# Reading a minibinder's interface with a winged helix-turn-helix regulator

The starting design is a helical minibinder of 63 residues, lying across the helices and strands of a winged helix-turn-helix transcriptional regulator from Chloroflexota.

Target: MDEFSQGVYLLHAQILKVLANPKRLMILDCLHSGEMSVGELAERLGLPQANVSQHLAALRAQLVVGTRREGNTVRYSLSDPRIVQACDIFHQFLADRMRSSQALANRFPEFRPLREEGLMGRRNAGGAR

Starting binder: SRPEEFDDYVLDNRNQPDITALLREIGVENFSDAQKEAFMDFLLENEIDDAEEFLRAFAASLR

Predicted starting complex, target first:
């Protein structure tokens, strides 16, 4: 494996590492609907504003979120919606595991898919046959 | 950039009195770009959810 290929996997792993946090995943889901300030995110998620600020700093440092200044307010947005799309795919994988394993489903009885239409693109993906 | 990310972090916390007091004690208003980078690098390398705990750990790392 050459040096370029190892570097791509290292960068990929760094991005996955920053996403390996439940609160960060919740923040990204909120931003899927549009840009938000730290105060709006903290209110929506019921989390301390300073803790949300630290998560946003980590996400921004890995270019997962971008920022825009609006007066004295920083507004955060997804740098690319594909980040949330990737999370949706992983959540569908989890949902399928929960349906195929009664033991796993019993351990997480309040599991809900984040989006009911995570696979709606079957009809939209140019695949009508 | 890291310095812009640091500046946004400070701005985001401007209405959090306990946080601003710690930032002032650390002396962030006088930070060079290199010090802002070190702060952001420390944040990324240390998974400390509690903001006061994080800032105290960063301050301790300056010794």

The binder's first helix runs past the target's Ser53, Arg60 and Ala61 and reaches the strands bearing Arg69, Val74 and Tyr76. The loop after it meets the target's Gln49 and Asn72. The binder's later helices and their connecting loop cover the target helix from Ala50 to Ala61 and extend to Lys23 and Arg24.

Every complex here is a computer model, so both the structures and the binding outcomes are predicted rather than measured. Each mutant is built on the running best and compared with it.

## The first helix and the loop after it

What does D8N do? The binder's Asp8 forms salt bridges with the target's Arg60 and Arg69, hydrogen bonds to Thr67 and rests against Val74.

Result: The mutant is predicted to bind better and becomes the running best. Asn8 hydrogen bonds to Arg69 and stays against Val74. The binder's Glu4 now pairs with Arg60, and its Asp12 bonds to the target's Ser53, so new neighboring contacts may more than repay the lost charge.

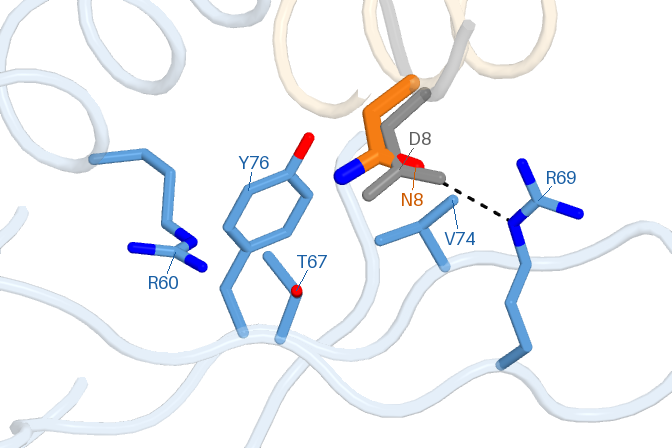
D8N near the target's Arg60, Arg69 and Val74, with the old side chain gray, the new one orange and target residues blue. Dashes in these pictures mark polar contacts in a single prediction; the text counts only contacts that most of the models share.

What about the reverse exchange, N15D? The binder's Asn15, in the loop, hydrogen bonds to the target's Gln49.

Result: The predicted effect is positive, and Asp15 is carried forward. The bond to Gln49 remains, while the binder's Glu4 loses its salt bridge. A carboxylate may accept the hydrogen bond more strongly, but the contacts alone do not explain the gain.

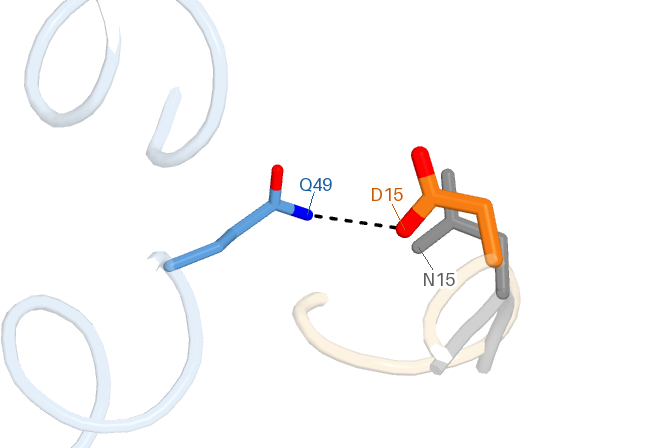
N15D beside the target's Gln49.

Next door, how does Q16D fare? The binder's Gln16 lies against the same target Gln49.

Result: It comes out far behind in the prediction. Asp16 only grazes the target's Ala50, and the binder's Asp15 loses its bond to Gln49. The shorter side chain probably cannot reach, and adjacent negative charges may unsettle the loop.

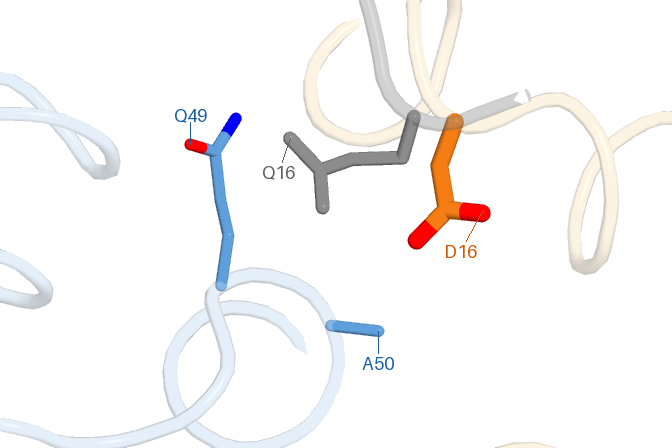
Q16D with the target's Gln49 and Ala50.

## Along the target's central helix and out to its strands

What happens with R2H and F54I together? The binder's Arg2 just brushes the target's Ala61, and its Phe54 leans on the target's Gln54.

Result: The pair is about level by the score, so the running best stands. His2 and Ile54 make the same contacts as their predecessors. The binder's first helix gains contacts while its third loses some, which may cancel out.

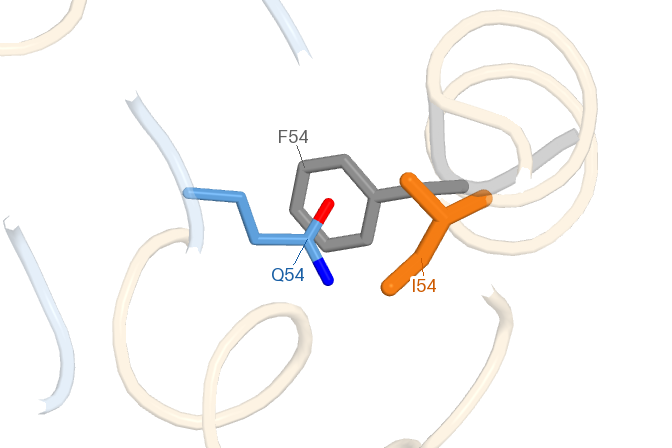
F54I against the target's Gln54.

How does R14H compare? The binder's Arg14 sits against the target's Asn72, in the loop between the strands.

Result: Predicted binding is essentially unchanged, and Arg14 stays. His14 makes no consistent contact with the target, suggesting that touching Asn72 is dispensable in this design.

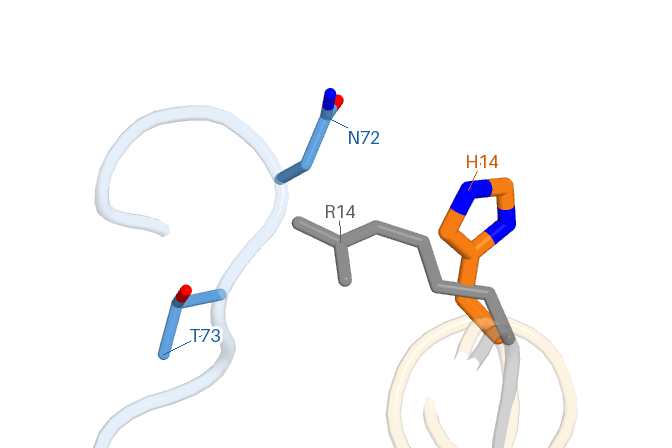
R14H near the target's Asn72 and Thr73.

What comes of combining E5I and E47W? The binder's Glu5 lies against the target's Arg60 and Ala61, while Glu47 forms a salt bridge with the target's Arg24.

Result: The mutant is superior by the score, and both substitutions join the running best. Ile5 covers the target's Ala57 as well as Arg60 and Ala61. Trp47 trades the salt bridge for contact with the target's Gln54 and His55, and the binder's Glu4 pairs with Arg60 again. Burying more surface under nonpolar side chains plausibly helps, though neither substitution can be credited alone.

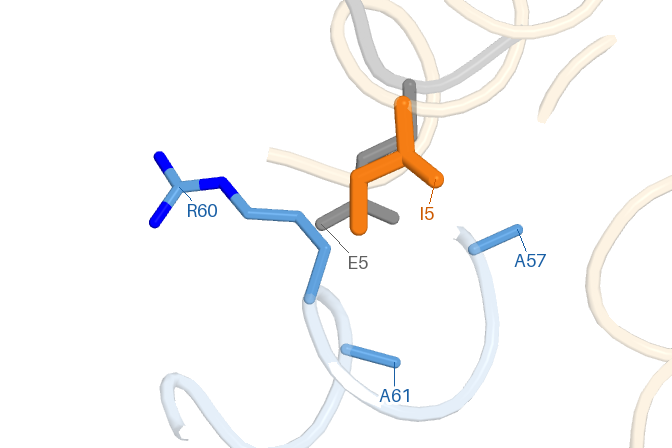
E5I with the target's Ala57, Arg60 and Ala61.

What does L43F do in the third helix? The binder's Leu43 now rests on the target's Gln54.

Result: It is predicted to weaken binding sharply. The model no longer places the binder with confidence, so there are no new contacts to read. A rigid ring may not fit where leucine does.

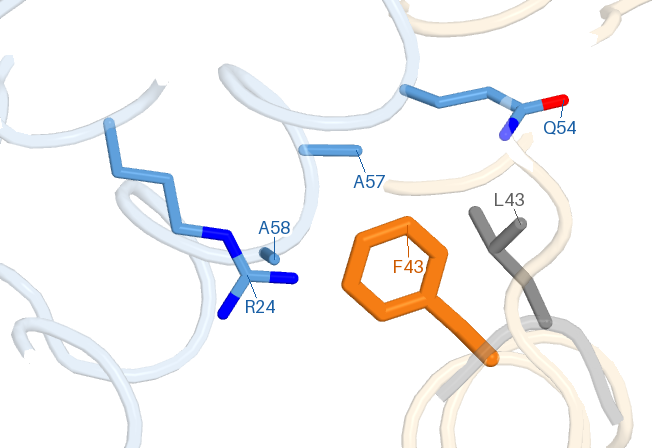
L43F laid onto the earlier design's pose, near the target's Gln54, Ala57 and Ala58.

How about D12L with I48H? The binder's Asp12 nestles against the target's Val38, hydrogen bonds to Ser53 and Tyr76, and has a backbone-mediated bond with Gln49. The binder's Ile48 has one with the target's Gln54.

Result: The predicted effect is strongly negative, and no reliable docking emerges. Leucine cannot make aspartate's side-chain hydrogen bonds, a likely cost, but His48 could share the blame.

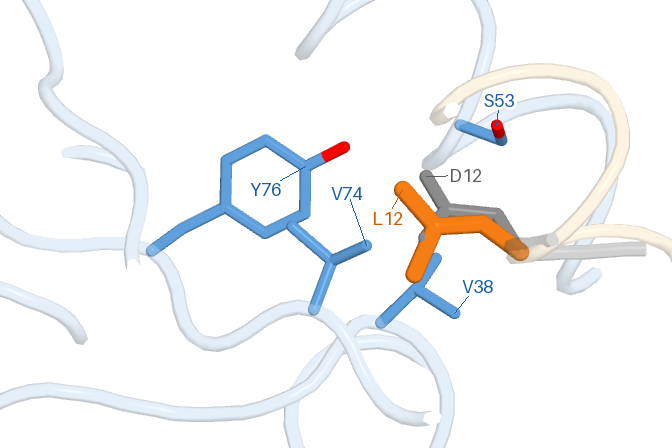
D12L laid onto the earlier design's pose, among the target's Val38, Ser53 and Tyr76.

Back in the first helix, what does N8T change? In the running best, the binder's Asn8 touches the target's Val74.

Result: The prediction is roughly a tie, and Asn8 is kept. Thr8 holds on to Val74 and hydrogen bonds to the target's Arg60, while the binder's Asp12 loses Ser53. Either small, neutral polar residue seems to suit this spot.

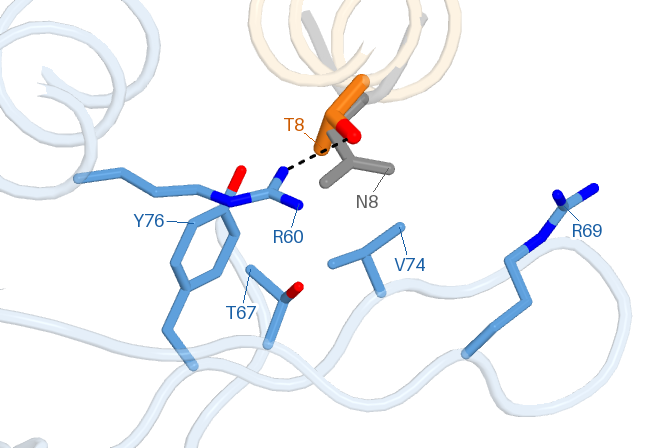
N8T near the target's Arg60, Arg69 and Val74.

And R14N? The binder's Arg14 now lies along the target's Asn72, hydrogen bonding to its backbone and to Thr73.

Result: This mutant is predicted to bind much worse. Asn14 scarcely reaches Asn72, and farther off the binder's Trp47 and Asp49 lose contacts with the target's Gln54 and His55, respectively. Histidine also gave up Asn72 without a penalty, albeit in an earlier design, so the local contacts do not fully explain this loss.

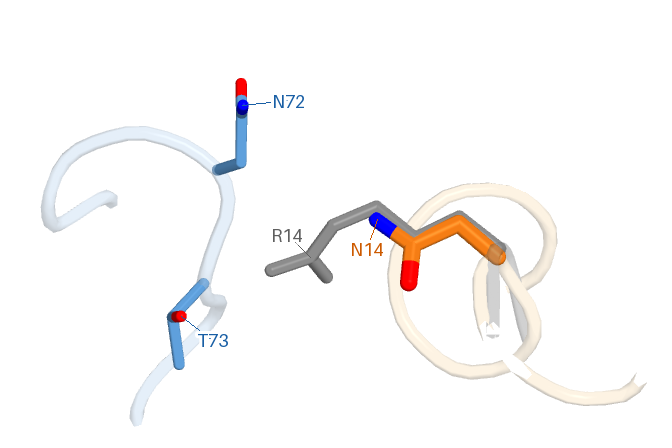
R14N beside the target's Asn72 and Thr73.

What does D12F do? It puts a ring where the binder's Asp12 meets the target's Val38, Gln49, Ser53 and Tyr76.

Result: The mutant is far inferior by the score, and its placement is uncertain. This time position 12 alone is responsible. Together with the leucine mutant, it suggests that this site needs a compact hydrogen-bond acceptor.

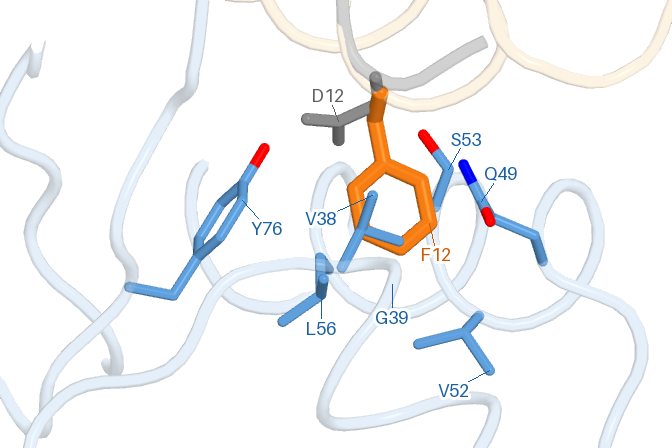
D12F laid onto the earlier design's pose, near the target's Val38, Gln49, Ser53 and Tyr76.

## Around the target's Gln49, Ala50 and Gln54

How does Q16D fare alongside F54L? The binder's Gln16 touches the target's Gln49, and its Phe54 touches Gln54.

Result: The pair falls far behind in the prediction. Leu54 keeps its contact, but Asp16 again only skims the target's Ala50, and the binder's Asp15 again loses Gln49. Q16D did similar harm alone, making it the likelier cause.

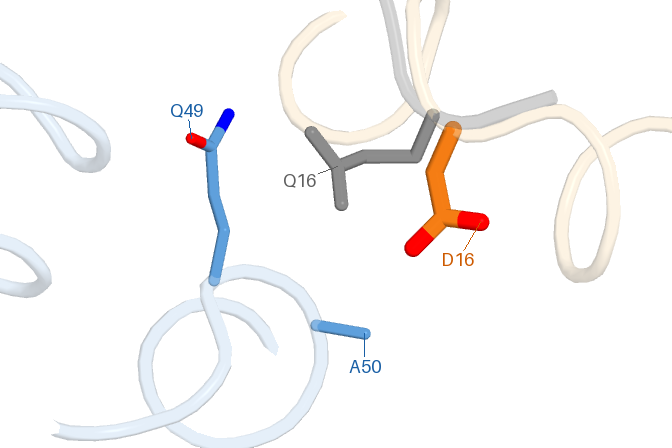
Q16D beside the target's Gln49 and Ala50.

What follows from E4G plus N13F? The binder's Glu4 forms a salt bridge with the target's Arg60, while its Asn13 touches Ala50 and hydrogen bonds to Ser53.

Result: Predicted binding is much worse, with no trustworthy arrangement of the complex. Glycine removes the charge and may loosen the helix, while phenylalanine puts bulk in place of a polar contact. Their effects cannot be separated.

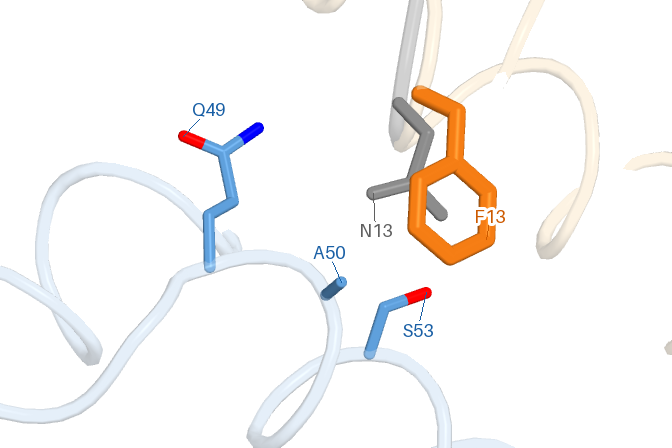
N13F with the target's Gln49, Ala50 and Ser53.

What is the effect of A51F? The binder's Ala51, in the fourth helix, sits against the target's Ala50.

Result: The predicted effect is large and negative. Phe51 still touches Ala50, but the binder's Asp49 loses its hydrogen bond to the target's His55. The ring may nudge the preceding loop out of position.

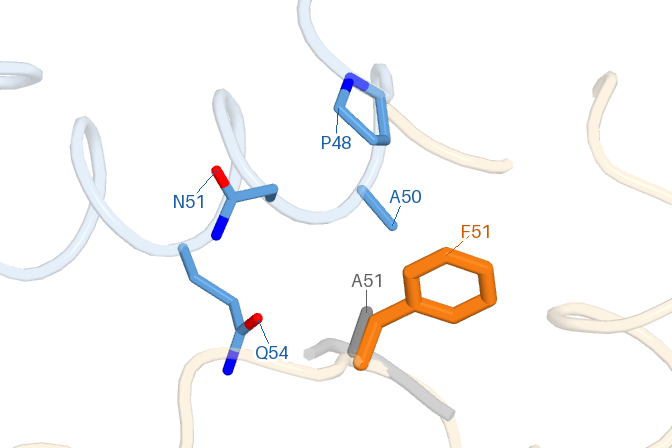
A51F near the target's Pro48, Ala50 and Asn51.

What about L43F paired with D50Y? The binder's Leu43 rests on the target's Gln54, which its Asp50 only brushes.

Result: The mutant is predicted to bind far worse, and the model cannot confidently position it. L43F did the same alone, so all we learn about Tyr50 is that it offers no rescue.

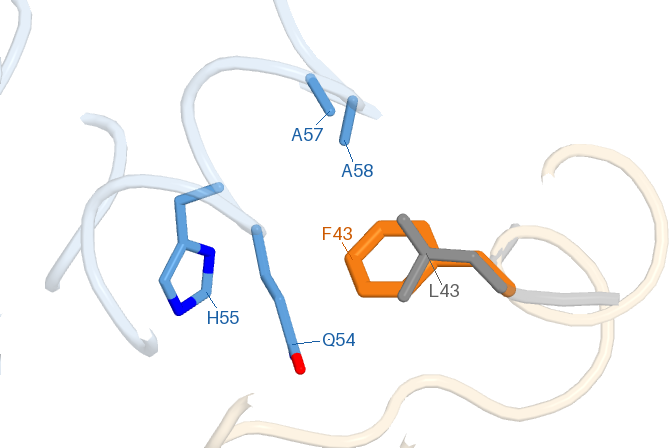
L43F laid onto the earlier design's pose, beside the target's Gln54, His55 and Ala58.

How does Q16Y compare? It places a larger polar side chain where the binder's Gln16 meets the target's Gln49.

Result: The mutant is inferior by the score. Tyr16 both touches and hydrogen bonds to Gln49, yet the binder's Asp15 loses its own bond there, and Arg14 lets go of the target's Thr73. Like aspartate, tyrosine seems to disturb how this loop sits.

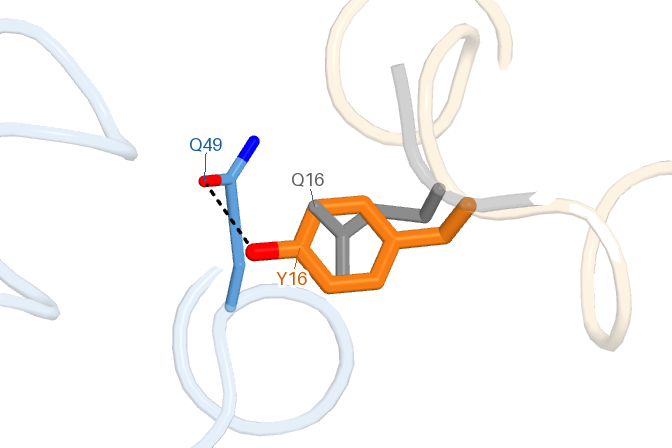
Q16Y against the target's Gln49.

## The whole interface

The best design overall carries E5I, D8N, N15D and E47W. It is predicted to bind far better than the start, and its interface is modelled with confidence.

Final binder: SRPEIFDNYVLDNRDQPDITALLREIGVENFSDAQKEAFMDFLLENWIDDAEEFLRAFAASLR

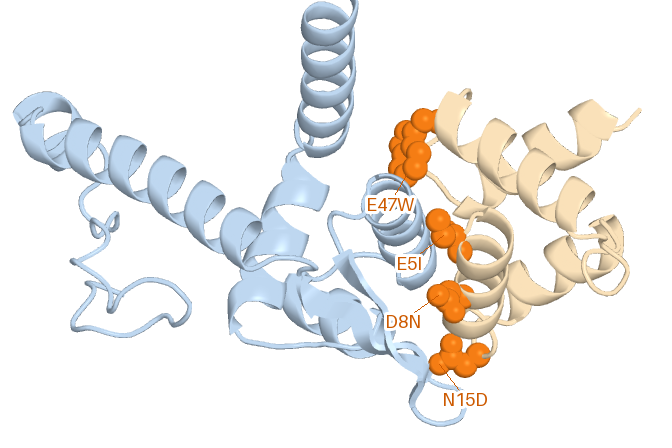
The final complex, with the target pale blue, the binder pale orange and side chains that differ from the start as orange spheres.

For this target, the predictions favor a polar core flanked by nonpolar contacts. The binder's Asp12 bonds to the target's Ser53 and Tyr76, with Asn13 also reaching Ser53. Binder position 8 does best with a small, neutral polar residue beside the target's Val74. In the loop, Asp15 and Gln16 are favored against the target's Gln49, and Arg14 reaches the target's Asn72, though histidine was tolerated there.

On the flanks, the binder's Ile5 and Trp47 are favored as a pair, covering the target's Ala57 to Ala61 patch and its Gln54 and His55. The binder's Glu4 and Asp49 meet the target's Arg60 and Lys23, while Leu43 and a small Ala51 fit against the central helix.

The predictions argue against phenylalanine at binder positions 12, 43 and 51, asparagine at 14, and aspartate or tyrosine at 16. They favor a new contact only when the surrounding interface holds together.